# Reading a nanobody interface on a DUF3077 domain protein, one replacement at a time

The target is a DUF3077 domain-containing protein from Pseudomonas, possibly one domain of a longer chain. The binder is a nanobody, a single antibody domain that usually grips through three variable loops, CDR1 to CDR3. Every structure and every outcome below is computed; none is measured.

Target: MYSQPRHYPPGASKRFALEQNQRLFDKAFALQHAAYEMLERSDLDAETFSHYQALKTKAHNQAREAIEHLQLVDRDIA

Starting nanobody: QVQLVESGGGLVQAGGSLRLSCAASGRTLSNYAVGWFRQAPGKEREIVGAIAWGDRYPYYADSVRGRVTISRDYAQNTVYLQMNSLKPEDTAVYYCAAPRRSSDLESVFLGEADYWGQGTQVTVSS

Modelled complex:
Amino acid sequence: MYSQPRHYPPGASKRFALEQNQRLFDKAFALQHAAYEMLERSDLDAETFSHYQALKTKAHNQAREAIEHLQLVDRDIA
Amino acid sequence: QVQLVESGGGLVQAGGSLRLSCAASGRTLSNYAVGWFRQAPGKEREIVGAIAWGDRYPYYADSVRGRVTISRDYAQNTVYLQMNSLKPEDTAVYYCAAPRRSSDLESVFLGEADYWGQGTQVTVSS
């Protein structure tokens, strides 16, 4: 496969980056919602709690990635 | 010592508008992320939107995107949530939240912030 660095027009790059940033946050909130659903189960056991912890960790990591991406967009015109 | 107080809720007909206020005391909010959340009866609390420090790069949840705007009034140490084209499903108690530390954006966006207001009721009738 033939790859080149992608570059966008200045205004278009920022618009795409901000739109993608919103999608990164949307993903983090979906993970948090899934974690929340696991915690609300009345039959919570060690395995289910372990899955909650994994989802919570993924939600936090995804939110951190979204925030880091937002900070890059803020620093650069991209 | 930090206190957040929401106001501006009320009863409004579908298609109407409201502006909610989040007034802070005990510190200035200008260097902190602020989030707006809502909770309908019997449902989990969900994000409505959030901003990083200043007015930069607001996030709005997909269900309200295009209908809401978050802004700040620095002189009054207040953050606003302007809501337009309101729908019955927007009926909820609305909360604002802020973190203890200015570097903490993650906790605000995930609804795990340190400070919360008591909430203001918004009711949208058809």

Residues are counted sequentially along each chain shown, not by an antibody scheme.

The starting nanobody is modelled against a helical surface of the target. The target's F25 and F29 form a greasy patch, with D26 beside it and H60, R64 and I67 nearby. The binder's Y59 (CDR2) and F109 (CDR3) cover the patch, its R65 (framework) pairs with D26, and its E106 (CDR3) faces H60 and R64. Each mutant is compared with the working design, the best one so far.

## 1. R56V and L110Y

Q: In what direction, if any, would R56V together with L110Y move predicted binding to the target?

A: Sharply downward, by prediction, so the working design stays as it is. In CDR2, R56 forms a salt bridge with the target's D74. In CDR3, L110 packs on F29, H60 and A63 of the target. The mutant has no reliable modelled placement, so its new contacts cannot be read. Valine has no charge to offer D74, which may contribute, but the two replacements are not separated.

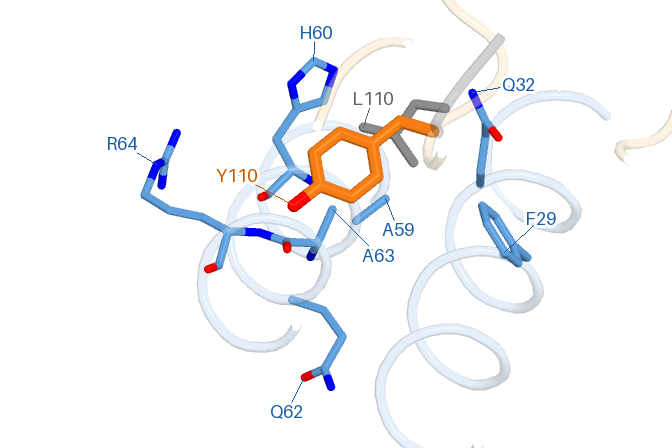
Close-up of L110Y laid onto the earlier design's pose, old side chain gray, new one orange, and target residues F29, Q32, A59, H60, Q62, A63 and R64 blue. The close-ups each come from a single predicted structure, whose polar contacts are dashed; the text goes by what most predictions agree on, which may be fewer bonds.

## 2. R56N and P58E

Q: Does the mutant with R56N and P58E bind the target less well than the working design, by prediction?

A: No, it is predicted to bind better, and it becomes the working design with both replacements. R56 gives up its salt bridge with the target's D74, and neither N56 nor E58 makes a steady contact of its own. The modelled pose shifts instead: the binder's W53 now packs on the target's L70 and D74, and its Y57 hydrogen-bonds to N21. The gain probably comes through this shift, though which replacement drives it is unknown.

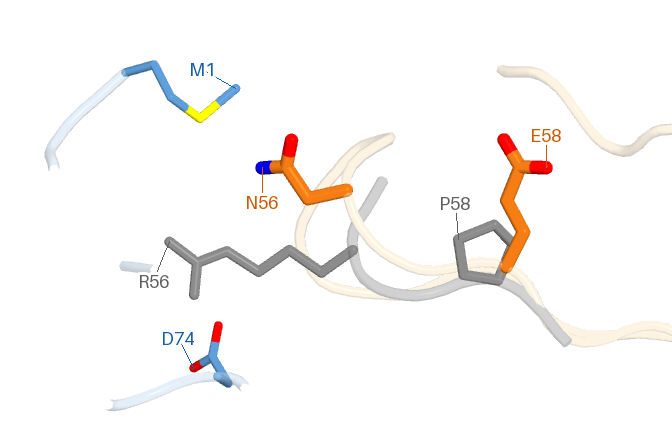
Close-up of R56N and P58E, with target residues M1 and D74.

## 3. N56Y and Y59H

Q: Are N56Y and Y59H, made together, likely to be harmful to binding?

A: Yes, likely very harmful, by prediction; the working design is kept. N56 has no steady contact to lose. Y59, also in CDR2, packs on the target's F25 and F29 and hydrogen-bonds to D26. The mutant's pose is too uncertain to show what replaces this. Histidine's smaller, more polar ring may cover the greasy patch less well, but N56Y could share the blame.

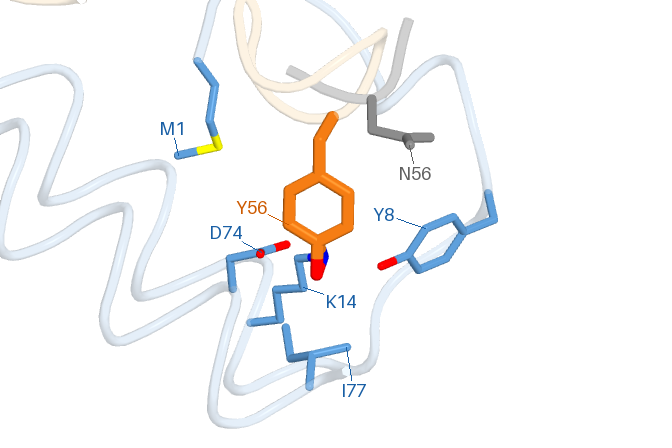
Close-up of N56Y, with target residues M1, Y8, K14, D74 and I77.

## 4. N31D

Q: Describe how the N31D mutant is predicted to bind the target compared with the working design.

A: It is predicted to bind about as well, and the working design is left unchanged. N31 sits in CDR1 and has no steady contact with the target, and neither does D31. A new negative charge probably matters little where nothing on the target is close enough to feel it strongly.

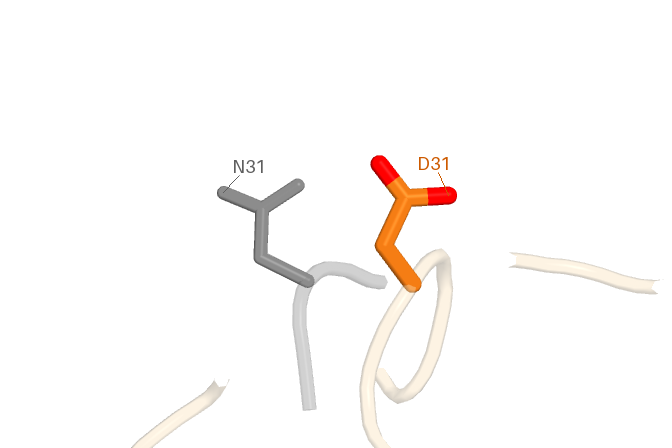
Close-up of N31D, where no target residue is close enough to be drawn.

## 5. Y59E and F109L

Q: How would you describe the predicted impact of Y59E with F109L on binding?

A: Strongly negative, most likely, so neither replacement is carried forward. Y59 and F109 both pack on the target's F25 and F29, and Y59 also hydrogen-bonds to D26. No trustworthy pose emerges for the mutant. Two aromatic rings leave the same greasy patch at once, a plausible cause, but this mutant cannot say which loss weighs more.

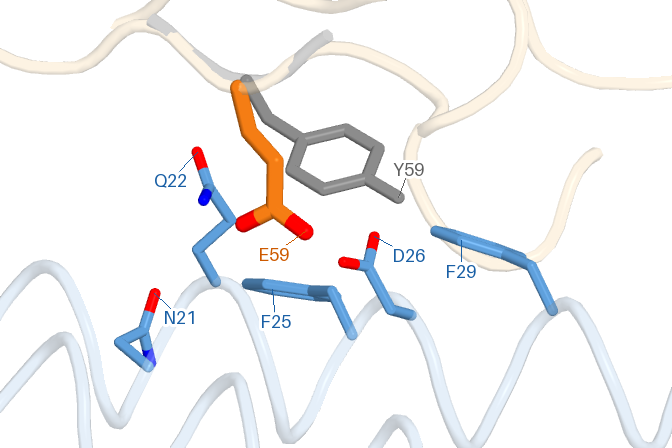
Close-up of Y59E laid onto the earlier design's pose, with target residues N21, Q22, F25, D26 and F29.

## 6. Y59E

Q: In what direction, if any, would Y59E alone move predicted binding?

A: Far downward, by prediction; the working design stands. With F109 intact, losing Y59 is enough to leave the model without a dependable pose. The tyrosine had packed on the target's F25 and F29 and hydrogen-bonded to D26. Glutamate has no ring, and its negative charge would probably be repelled by D26.

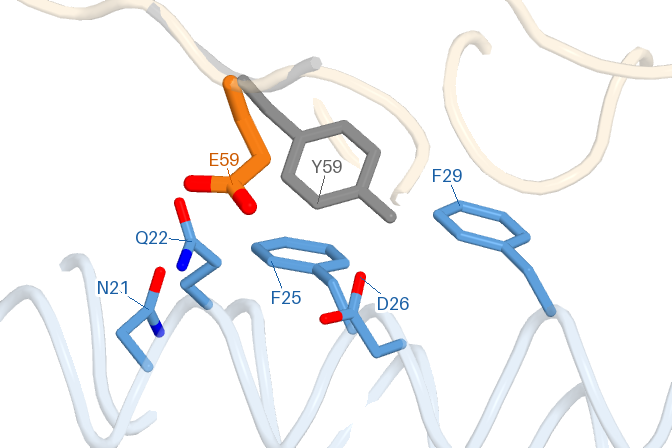
Close-up of the single replacement Y59E laid onto the earlier design's pose, with target residues N21, Q22, F25, D26 and F29.

## 7. E106I

Q: Does the E106I mutant bind the target less well than the working design, by prediction?

A: Yes, much less well, by prediction, and E106 is retained. This CDR3 residue forms a salt bridge with the target's R64 and packs on I67. The mutant's placement is unreliable, so any new contacts stay unknown. Isoleucine could suit a greasy neighbor such as I67, but it leaves R64 without its charged partner, the likelier reason for the loss.

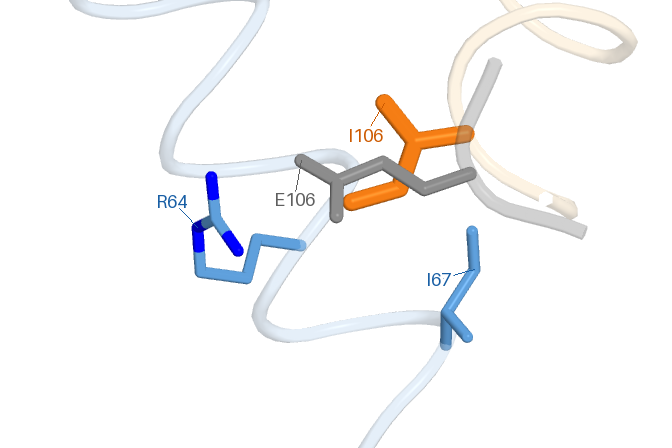
Close-up of E106I, with target residues R64 and I67.

## 8. Y57N and E106R

Q: Is the pair Y57N and E106R likely to be harmful to binding?

A: Yes, likely very harmful, by prediction; the working design does not change. In CDR2, Y57 packs on the target's L18 and L70 and hydrogen-bonds to N21. In CDR3, E106 pairs with R64. The model cannot place the mutant with confidence. Arginine at 106 would set positive charge against positive charge, a probable part of the harm, while the share due to Y57N is unresolved.

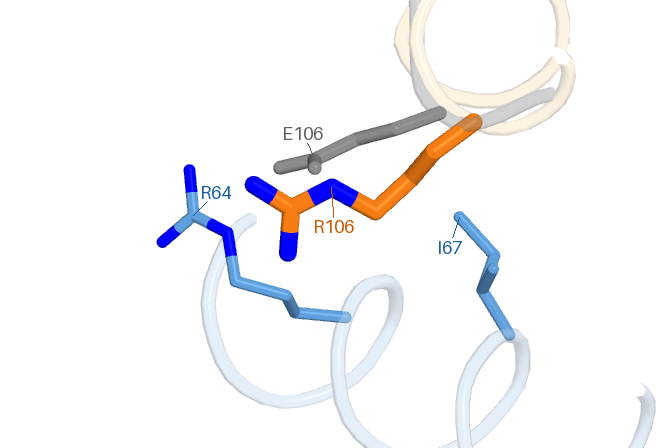
Close-up of E106R laid onto the earlier design's pose, with target residues R64 and I67.

## 9. E112L

Q: Describe how the E112L mutant is predicted to bind the target compared with the working design.

A: It is predicted to bind far more weakly, so E112 stays. E112, late in CDR3, hydrogen-bonds to the target's H60. Leucine's side chain cannot form that bond, which probably contributes. One lost hydrogen bond does not obviously account for so large a drop, and the mutant's uncertain pose offers no further clue.

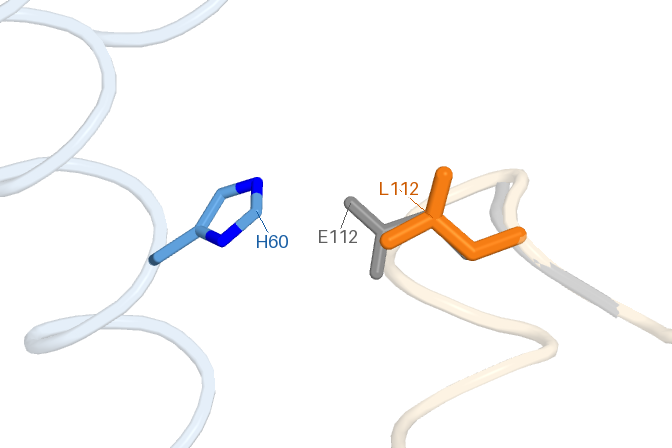
Close-up of E112L laid onto the earlier design's pose, with target residue H60.

## 10. E106F

Q: How would you describe the predicted impact of E106F on binding?

A: Strongly negative, most likely; the working design keeps its glutamate. As before, E106 pairs with the target's R64 and packs on I67, and the mutant has no pose firm enough to interpret. Phenylalanine is large and greasy but uncharged, so the missing negative charge opposite R64 is again the likely reason.

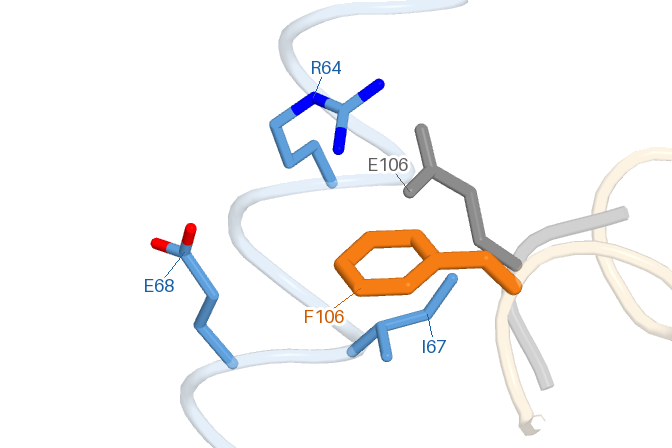
Close-up of E106F, with target residues R64, I67 and E68.

## 11. W53R and F109K

Q: In what direction, if any, would W53R together with F109K move predicted binding?

A: Steeply downward, by prediction, and both replacements are dropped. W53 (CDR2) packs on the target's L70 and D74, while F109 (CDR3) packs on F25 and F29. The mutant's pose cannot be trusted. Lysine's charge is probably a poor match for two phenylalanines, but the effect of W53R is not isolated.

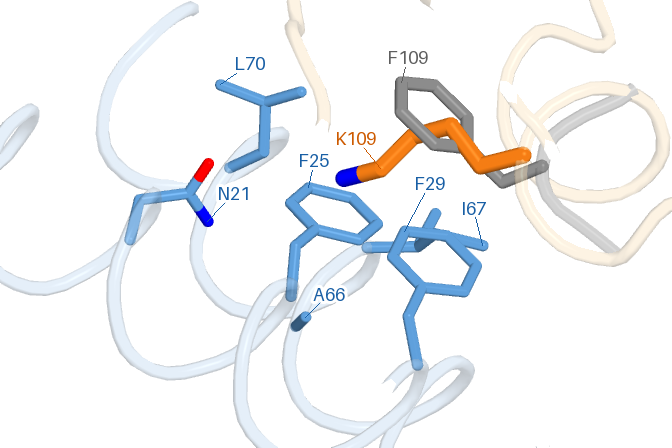
Close-up of F109K laid onto the earlier design's pose, with target residues N21, F25, F29, A66, I67 and L70.

## 12. N56V

Q: Does the N56V mutant bind the target less well than the working design, by prediction?

A: Yes, much less well, by prediction, so N56 remains. This is a surprise, because N56 has no steady contact with the target in the working design. The mutant also lacks a reliable pose. Valine removes a polar side chain, which may matter, but the contacts do not explain the result.

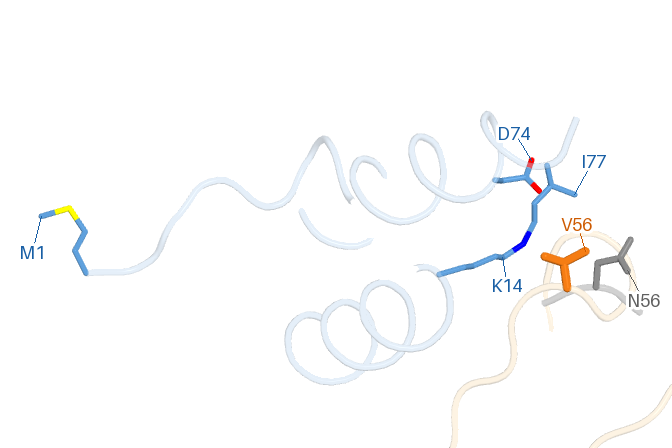
Close-up of N56V, with target residues M1, K14, D74 and I77.

## 13. Y59S and F109M

Q: Are Y59S and F109M together likely to be harmful to binding?

A: Yes, likely very harmful, by prediction; the working design is untouched. Both original residues pack on the target's F25 and F29, and Y59 also hydrogen-bonds to D26. No clear pose is found for the mutant. Serine is small and methionine has no ring, so the patch probably loses aromatic cover, though the two effects cannot be told apart.

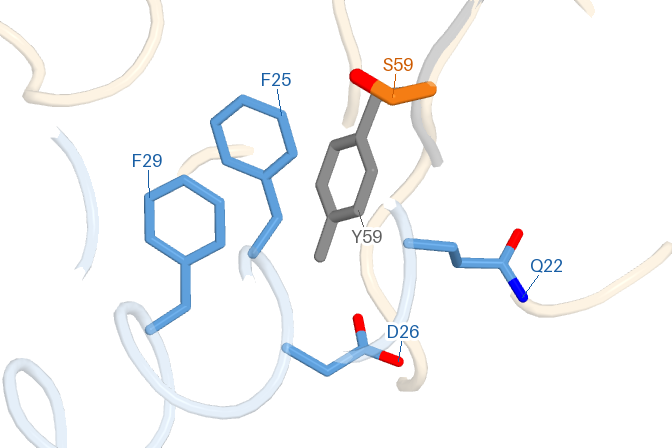
Close-up of Y59S laid onto the earlier design's pose, with target residues Q22, F25, D26 and F29.

## 14. W53S

Q: Describe how the W53S mutant is predicted to bind the target compared with the working design.

A: It is predicted to bind far more tightly, and it becomes the working design. W53 gives up its packing on the target's L70 and D74, and the pose shifts. S53 now hydrogen-bonds to the backbone of A78, the target's last residue, through both its side chain and its own backbone. Nearby, the side chain of N56 hydrogen-bonds to the backbone of D76, and N56 and Y57 both pack on I77. A small polar residue probably lets CDR2 settle closer to this end of the target.

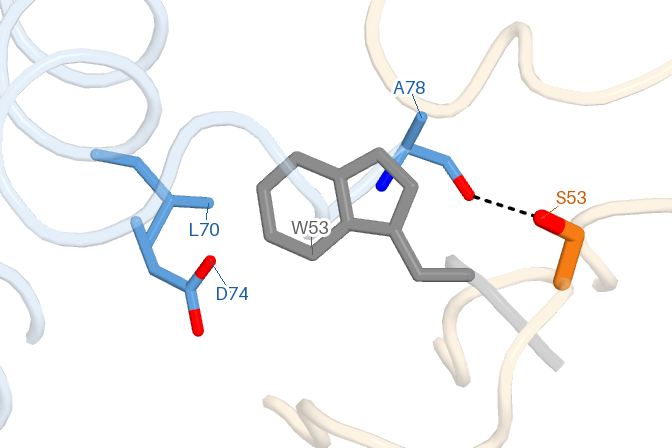
Close-up of W53S, with target residues L70, D74 and A78.

## 15. F109L

Q: How would you describe the predicted impact of F109L on binding?

A: Negative, most likely, so F109 is kept. In the new pose F109 packs on the target's F25, F29 and I67; L109 keeps only F25. The hydrogen bonds from S53 to A78 and from N56 to D76 also disappear. Leucine is smaller and has no ring, which probably leaves the patch less well filled.

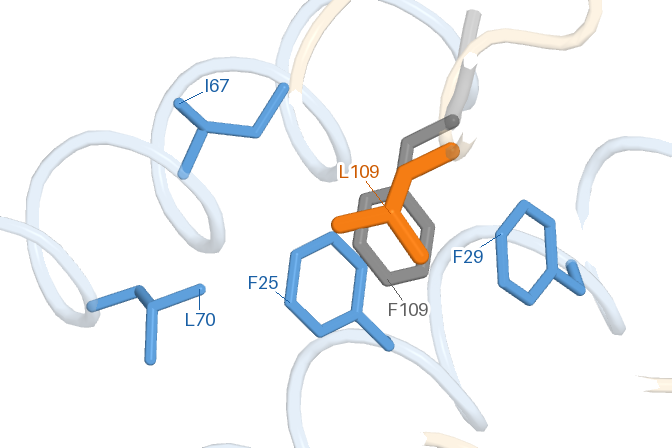
Close-up of F109L, with target residues F25, F29, I67 and L70.

## 16. A52S

Q: In what direction, if any, would A52S move predicted binding?

A: Far downward, by prediction; the working design retains A52. This CDR2 alanine only grazes the target's I77 and A78, and S52 has no steady contact. Elsewhere, N56 loses its hydrogen bond to D76, and L110 no longer packs on I67. The added hydroxyl may disturb a close fit, but the contacts only partly explain so large a loss.

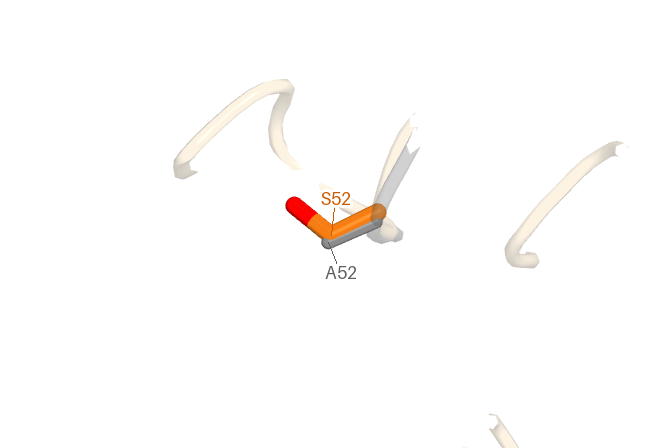
Close-up of A52S, with the old binder laid onto the new pose and no target residue close enough to be drawn.

## 17. S103I

Q: Does the S103I mutant bind the target less well than the working design, by prediction?

A: Yes, less well, by prediction, and S103 stays. This CDR3 residue makes only a faint contact with the target's A78, and I103 does the same. The visible change is at L110, which no longer packs on I67. Isoleucine's extra bulk may nudge the loop, though the contacts give no firm reason.

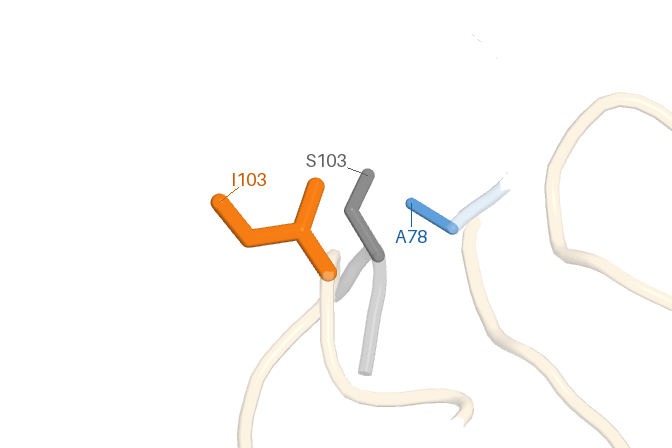
Close-up of S103I, with target residue A78.

## 18. A52D

Q: Is A52D likely to be harmful to binding?

A: Yes, likely very harmful, by prediction, so the working design is unchanged. A52 lies lightly against the target's I77 and A78, and the mutant yields no dependable pose. Aspartate is larger than alanine and brings a charge to two nonpolar side chains, a likely mismatch.

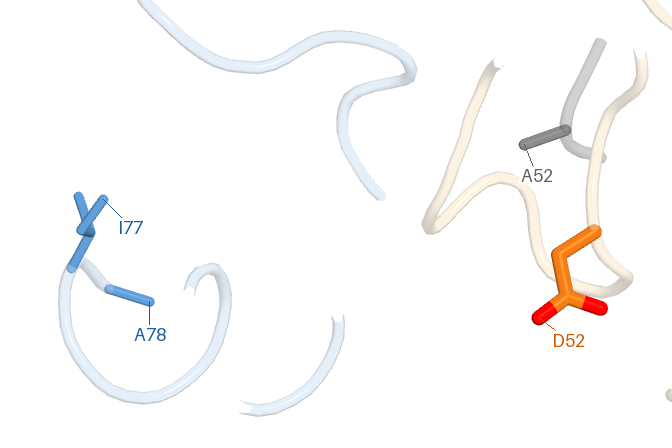
Close-up of A52D, with target residues I77 and A78.

## The design that results

The best design overall is the one reached with W53S. It differs from the starting nanobody by W53S, R56N and P58E, and is predicted to bind far better.

Final nanobody: QVQLVESGGGLVQAGGSLRLSCAASGRTLSNYAVGWFRQAPGKEREIVGAIASGDNYEYYADSVRGRVTISRDYAQNTVYLQMNSLKPEDTAVYYCAAPRRSSDLESVFLGEADYWGQGTQVTVSS

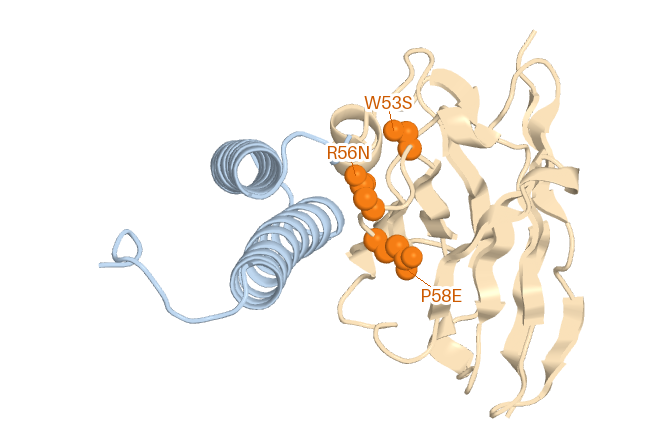
The whole final complex, target pale blue and binder pale orange, with the side chains that differ from the start as orange spheres.

## What this target wants from a binder

The predictions favor aromatic cover over the target's F25 and F29. Binder position 109 prefers phenylalanine: leucine alone is worse, and lysine and methionine fail only in company. Position 59 prefers tyrosine, which adds a hydrogen bond to D26. Glutamate fails there on its own; histidine and serine were tried only alongside other replacements.

They also favor matching charge. Position 106 wants a negative side chain facing the target's R64, since isoleucine and phenylalanine each fail alone. E112, near H60, is best left in place, and the framework's R65 suits D26, though it was never varied.

Near the target's end, D76 to A78, small and polar CDR2 residues do well: serine at 53, asparagine at 56 and nothing bulkier than alanine at 52. Valine at 56 fails even where contacts give no warning. The benefit of R56N is known only together with P58E.

What to avoid, then, is removing rings from the phenylalanine patch, losing the negative charge opposite R64, and adding bulk or charge at position 52.